The target was the Trp repressor-binding protein of Lactobacillus.

Target sequence: MKKLIAHYSWSGTTKKAAQKLAKKEGADLLEITVPGHVYELGMRQVADLAISQLDNNEYPVIAHDQVPLVSYDQIIVAAPVWSGEPAVPAYSFLNANFPGFYNSMSKKPTITAFFEV

Starting antibody Fv, numbered sequentially along each chain: VH: QVQLQESGPGLVKPSQTLSLTCSFSGFSLSSSDMVAGWIRQPSGKGLEWLAHIYSKGKTHYNPSLKSRLTISKDTSKNQVSLKITSVTAADTAVYFCARLESGTKGFGSWGQGTLVTVSS VL: DIQMTQSTSSLSASVGDRVTITCRASQSIYISLNWYQQKPGKAVKLLIYWDDDLHSGVPSRFSGSGSGTDYTLTISSLQQEDFATYFCQQYLSYPFTFGQGTKLEIK

The two are predicted to dock like this:
């Protein structure tokens, strides 16, 4: 089973968790970054921005290495939790690479798991 | 040092509303990383997560009790409260408040617990 | 809901013993697993988070291990203060759920 962990980390906590999981699962890692200074803010301001972004369906531009996502049997998306929701860049990744994820039941690879702050 | 203290009624009659309060010291509930909640333990049994609330007001409830639970916070009093409506003997338990730590996703600080008995 | 099962409800052991407590999830939880210690009359204590990271102030004789559905807590050399009830807890998805607990008693 070929596994990938696509991870976004604001403070480094999620990156550390993703690296640990990759070792235990034998998974490849894919780092997601947000170009610009969108989330170079204090935690309160990040939380406020995230709520506004989700309420308005506004998702940041993200960057990651080009990998053949369809070659994986499983993709784990790991991100911090902001204000009780996955961090907004996780939604950017899903929208860009798996359009209709929430509306399709026969999607491969299997996508699972969000991580905390 | 973070400290939590539960306050509750001790005894509640069936069909009434159980109200619990958790008072915090050593940190502010207005902190952007605040997550506080409630976990209960019936006598001789395991732990059951009930609800928690974020500093910005987002709530999560155990769906098995969701229609009966209300969690709220009062930042001016540095308190988090839980109400459980229409209680039965099954709600007899020790009730703990706890703080969910950012960075670990664990309940790193707990109160000592308060016993609530539901009896006629 | 994700069920967490601790197949052993109580263990007897002596000071100095190596003790292993197991926990099984009803589905893969991707190391989203905490361990707690409970003693009568005391606040519950977080021991291990993310499967194998020690919480601040927890002695190094405690360790966590596991992946997928199977997780363990190990106490390498049991001390008098370690006699308590131990719970695993998953935080992958709501509702957060705990194992039923394993009580560690003096032999």
């Amino acid at each position: 089973m070929k596994k990938l962990i696509a991870h976004y980390s604001w403070s480094g906590t999620t990156k550390k968790a993703a690296q640990k999981l990759a070792k235990k699962e034998g998974a490849d890692l894919l780092e997601i970054t947000v170009p610009g200074h969108v989330y170079e803010l204090g935690m309160r301001q990040v939380a406020d921005l995230a709520i506004s972004q989700l309420d308005n369906n506004e998702y940041p531009v993200i960057a990651h290495d080009q990998v053949p996502l369809v070659s994986y049997d499983q993709i784990i998306v790991a991100a911090p939790v902001w204000s009780g929701e996955p961090a907004v860049p996780a939604y950017s990744f899903l929208n860009a690479n798996f359009p209709g994820f929430y509306n399709s039941m026969s999607k491969k690879p299997t996508i699972t798991a969000f991580f905390e702050v | 040092q973070v400290q939590l203290q539960e306050s509750g009624p001790g005894l509640v009659k069936p069909s009434q509303t159980l109200s619990l309060t958790c008072s915090f010291s050593g940190f502010s509930l207005s902190s952007s990383d605040m997550v506080a909640g409630w976990i209960r333990q019936p006598s001789g049994k395991g732990l059951e997560w009930l609800a928690h609330i974020y500093s910005k007001g987002k709530t999560h409830y155990n769906p098995s009790l969701k229609s009966r639970l209300t969690i709220s916070k009062d930042t001016s009093k540095n308190q988090v409260s839980l109400k459980i409506t229409s209680v039965t003997a099954a709600d007899t338990a020790v009730y703990f408040c706890a703080r969910l730590e950012s960075g670990t996703k664990g309940f790193g600080s707990w109160g000592q617990g308060t016993l609530v008995t539901v009896s006629s | 809901d994700i069920q967490m099962t601790q197949s052993t409800s109580s263990l007897s052991a002596s000071v100095g013993d190596r003790v292993t407590i197991t926990c099984r999830a009803s589905q893969s939880i991707y190391i989203s697993l905490n361990w707690y210690q409970q003693k009568p009359g005391k606040a519950v204590k977080l021991l291990i988070y993310w499967d194998d990271d020690l919480h601040s102030g927890v002695p190094s004789r405690f360790s966590g291990s596991g992946s997928g559905t199977d997780y363990t807590l190990t106490i390498s050399s049991l001390q008098q203060e370690d006699f308590a009830t131990y719970f695993c807890q998953q935080y992958l998805s709501y509702p957060f759920t705990f194992g039923q607990g394993t009580k560690l008693e003096i032999k």

All structures and effects on binding were computed from models of the complex, and none was measured.

The first round tested heavy-chain K56F in CDR-H2, where the lysine formed a salt bridge with target D48 and lay against target I51. The variant underperformed the starting design in silico, so that design remained the parent, the running best on which each edit was made. The phenylalanine could not be placed reliably, but losing the charge that complemented D48 was a plausible cause.

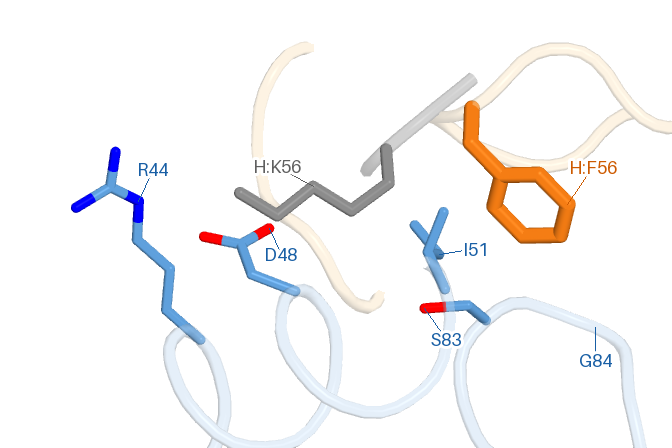
Heavy-chain K56F near target D48 and I51, with the old side chain in gray, the new one in orange and target residues in blue. Throughout, dashed lines are the polar contacts of just the one model drawn; the text counts only contacts that most of the models share.

Heavy-chain K58H replaced a nearby lysine that rested on target G84 and paired with target E85. Predicted affinity fell, and K58 was retained. The position of the histidine was uncertain. Being shorter and mostly uncharged at neutral pH, it was probably a poor substitute in the salt bridge.

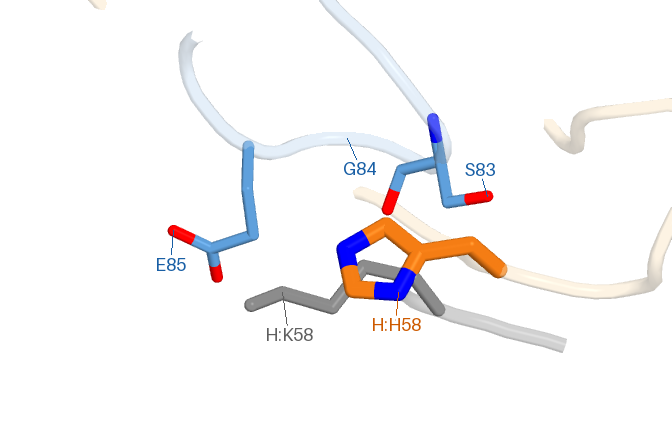
Heavy-chain K58H beside target S83, G84 and E85.

The third round introduced heavy-chain S55W in the same loop, at a serine with no consistent contact with the target. This variant outperformed the parent by a wide margin in silico and took its place. The tryptophan packed against R44 and A47 on a target helix, suggesting that its large ring covered surface the serine could not reach. Both the aliphatic stem of an arginine and the methyl group of an alanine suit an aromatic partner.

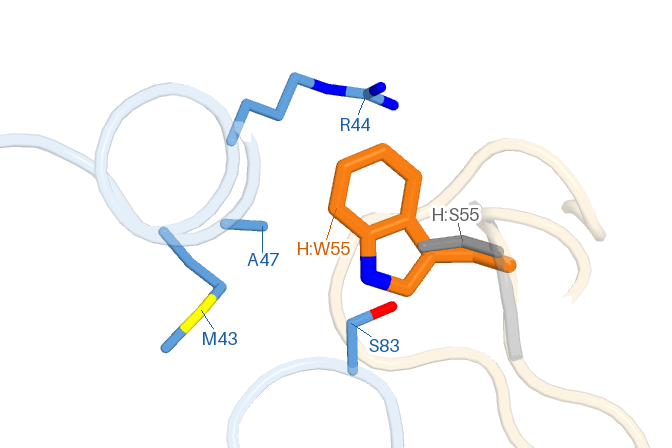
Heavy-chain S55W with target M43, R44, A47 and S83.

In CDR-H3, heavy-chain K105R exchanged one basic residue for another where the lysine touched target E116 and V117. Predicted affinity was essentially unchanged, and the parent was kept. The arginine lay against target F115 instead, apparently trading the old contacts for packing of similar value.

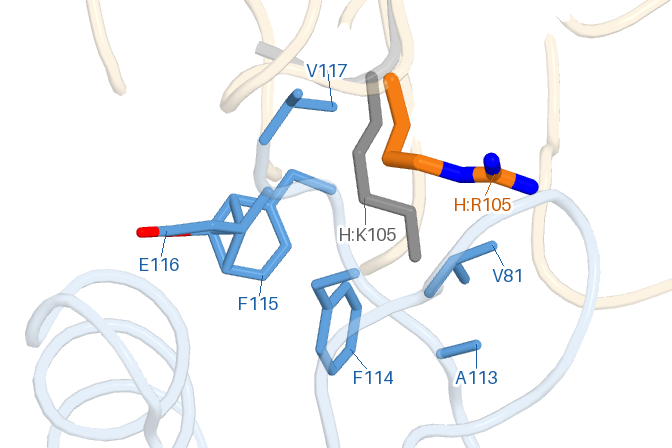
Heavy-chain K105R near target F115, E116 and V117.

Light-chain D51S removed a CDR-L2 aspartate that formed a salt bridge with target K24. The calculation neither favored nor disfavored the edit, and it was not carried forward. The serine hydrogen-bonded to K24, while the backbone hydrogen bond from light-chain W50 to target K20 disappeared. The charge at position 51 may have been dispensable because light-chain D52 could also pair with K24.

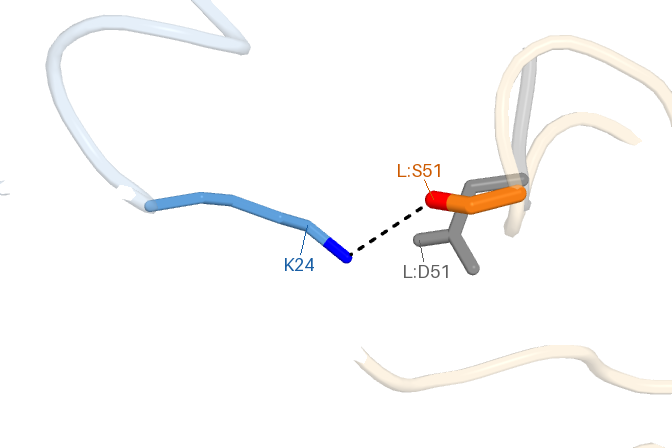
Light-chain D51S beside target K24.

The sixth round tested heavy-chain S30L in CDR-H1, where the serine made a backbone hydrogen bond to target R44. The variant performed about as well as the parent in silico, and the serine stayed. Leucine made the same bond and added no packing, consistent with a main-chain interaction that depended little on the side chain.

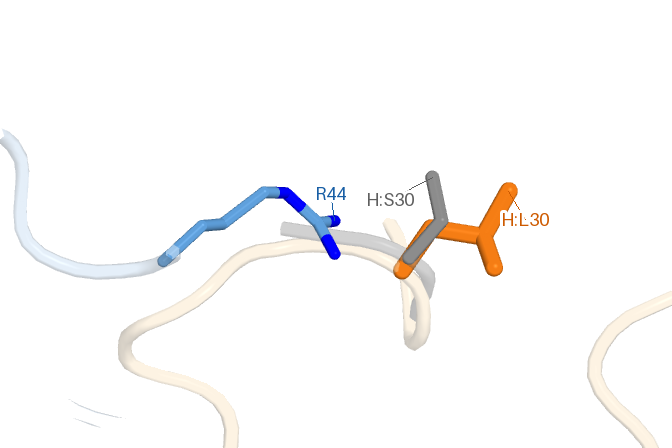
Heavy-chain S30L beside target R44.

Light-chain W50F placed a smaller aromatic ring in CDR-L2, where the tryptophan touched target A17 and made a backbone hydrogen bond to target K20. Predicted affinity rose, and the variant, now heavy-chain S55W + light-chain W50F, became the parent. The phenylalanine preserved those interactions and also packed against target K20 and F114, while heavy-chain K56 gained contact with target S83. The smaller ring probably fitted more closely between the target helix and the strand bearing F114.

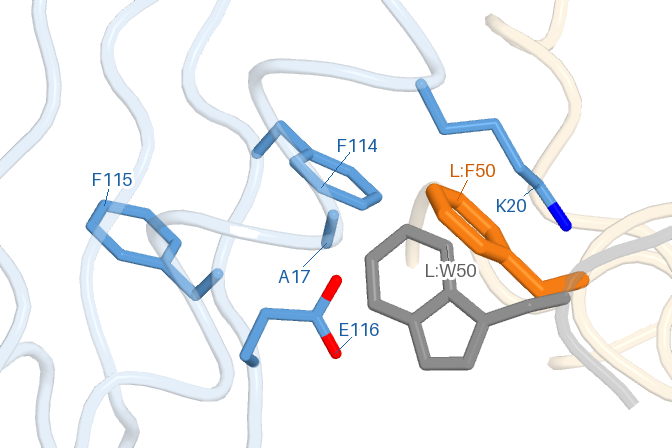
Light-chain W50F among target A17, K20 and F114.

Heavy-chain Y54Q altered the CDR-H2 tyrosine that lay across V81, S83 and G84 in a target loop. The calculation strongly disfavored it, leaving the parent in place. The glutamine only grazed G84. Although heavy-chain K58 acquired a hydrogen bond to the backbone of that glycine, heavy-chain K56 lost contact with target S83 and light-chain F50 with target F114. The broad tyrosine ring therefore seemed to cover the loop and help seat both chains in a way that a flexible, polar side chain could not.

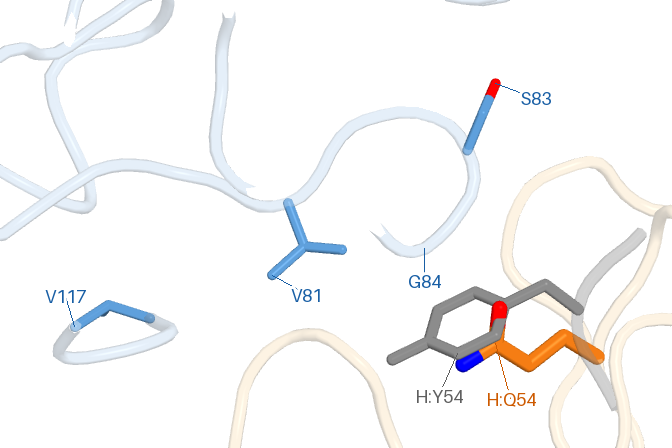
Heavy-chain Y54Q with target V81, S83 and G84.

The ninth round tested heavy-chain E101L, at a CDR-H3 glutamate that had no persistent partner on the target. Predicted affinity stayed about level, and the edit was set aside. The leucine also made no lasting contact, so its hydrophobic surface presumably had nothing on the target to bury itself against.

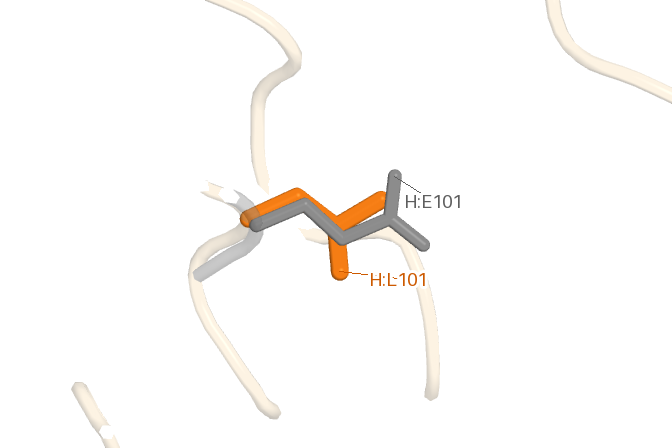
Heavy-chain E101L, with no target residue close enough to be drawn.

Heavy-chain W55S restored the starting serine in place of the tryptophan that rested on target R44 and A47. The variant underperformed in silico, and the parent kept W55. The serine again did not engage the target, supporting the inference that the ring's packing accounted for its predicted advantage.

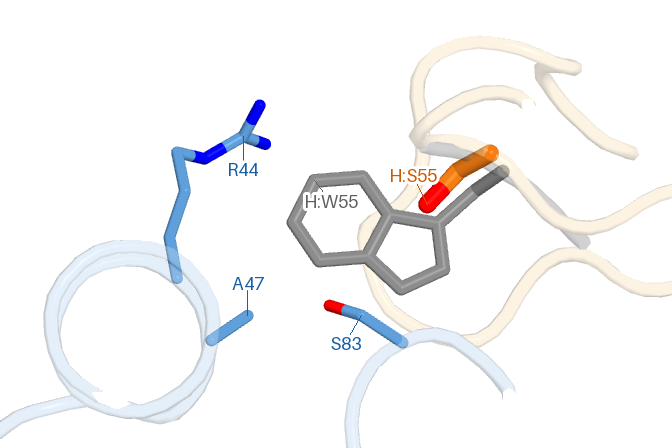
Heavy-chain W55S near target R44, A47 and S83.

Light-chain D51G removed the entire side chain of the aspartate paired with target K24. The calculation showed no clear preference, so D51 remained. Unlike the serine tested earlier, glycine held no stable contact with the target. Together, these variants suggested that this particular salt bridge contributed little, perhaps because the neighboring light-chain D52 already offered K24 a counter-charge.

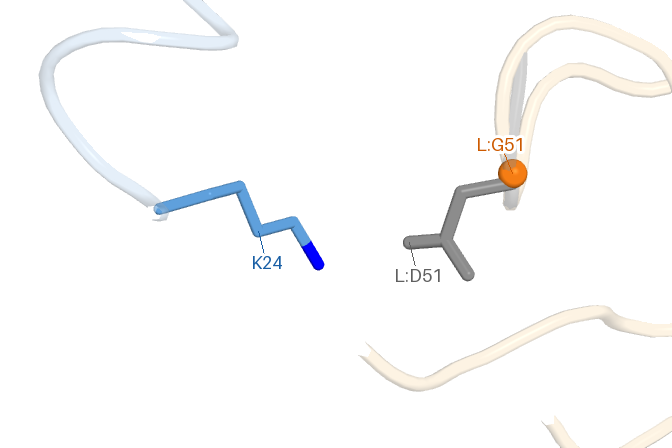
Light-chain D51G beside target K24.

The twelfth round introduced light-chain I31E in CDR-L1, where the isoleucine nestled against K20, L21 and K24 on a target helix. Predicted affinity fell sharply, and the edit was discarded. The glutamate kept only the packing against K24 and brought its negative charge close to target E25. Repulsion and lost hydrophobic contact probably both contributed. Despite the nearby lysines, this site appeared to be a nonpolar patch, formed by their aliphatic stems together with L21.

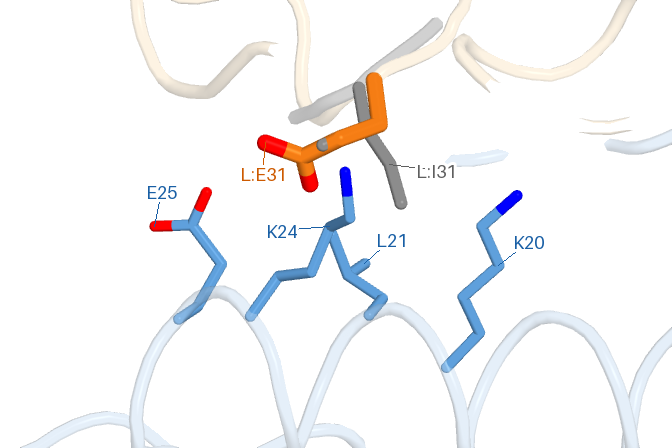
Light-chain I31E among target K20, L21, K24 and E25.

At the adjacent position, light-chain Y30L replaced a tyrosine that contacted target L21, Q74, I76 and T112 and hydrogen-bonded to Q74. The edit was favored by the calculation and was incorporated into the parent. Leucine retained the contacts with L21 and I76 and touched target E25, while giving up Q74 and T112. A branched aliphatic side chain may have matched L21 and I76 more closely, although the contacts alone did not explain the gain.

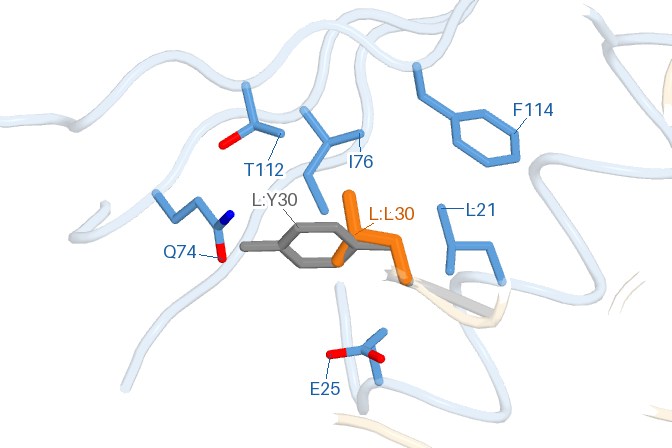
Light-chain Y30L with target L21, E25, Q74, I76 and T112.

Heavy-chain W55S was then tested on this parent, in which the tryptophan touched target S83 as well as R44 and A47. The calculation disfavored the edit, and W55 was retained. Serine maintained none of these contacts, so the packing of the large ring appeared to remain useful after the change in CDR-L1.

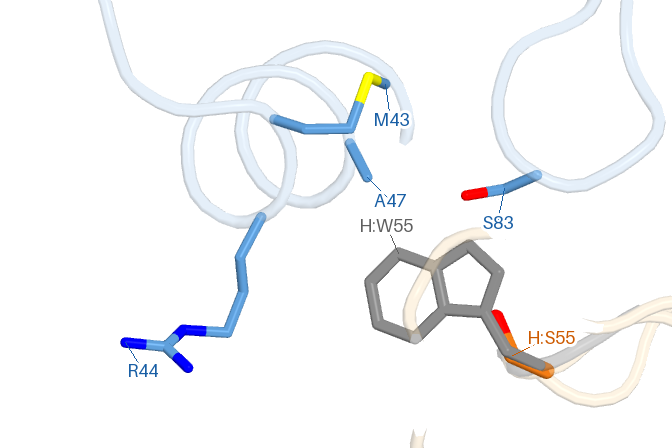
Heavy-chain W55S with target M43, R44, A47 and S83.

The highest-ranked design of the series was heavy-chain S55W + light-chain Y30L + light-chain W50F. It far outperformed the starting design in silico, and its interface was predicted with confidence.

Its sequence was: VH: QVQLQESGPGLVKPSQTLSLTCSFSGFSLSSSDMVAGWIRQPSGKGLEWLAHIYWKGKTHYNPSLKSRLTISKDTSKNQVSLKITSVTAADTAVYFCARLESGTKGFGSWGQGTLVTVSS VL: DIQMTQSTSSLSASVGDRVTITCRASQSILISLNWYQQKPGKAVKLLIYFDDDLHSGVPSRFSGSGSGTDYTLTISSLQQEDFATYFCQQYLSYPFTFGQGTKLEIK

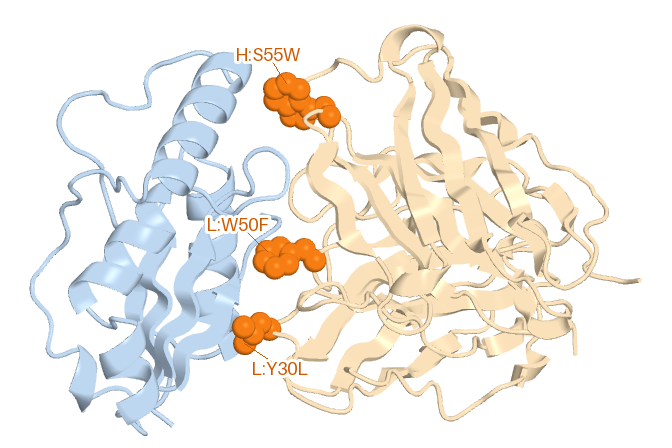
The whole final complex, with the target in pale blue, the binder in pale orange and the side chains that differ from the start as orange spheres.

On the heavy chain, the predictions favored a CDR-H2 that combined aromatic packing with positive charge. Heavy-chain Y54 covered the target loop at V81, S83 and G84, and heavy-chain W55 reached the target helix at R44 and A47. Heavy-chain K56 and K58 paired with target D48 and E85, respectively, and each outperformed the single replacement tried in silico.

On the light chain, the predictions favored nonpolar side chains of moderate size: leucine at position 30 against target L21 and I76, isoleucine at 31 against target K20, L21 and K24, and phenylalanine at 50 between target A17, K20 and F114. Light-chain D52 and D53 supplied counter-charges to the target's lysines, but neither was edited, so their importance remained untested. The edits tried at light-chain D51 and at heavy-chain S30, E101 and K105 made little computed difference.

The changes to avoid, according to the calculation, were replacing the rings at heavy-chain 54 and 55 with smaller polar residues, removing the positive charges at heavy-chain 56 and 58, and placing an acid at light-chain 31 beside target E25.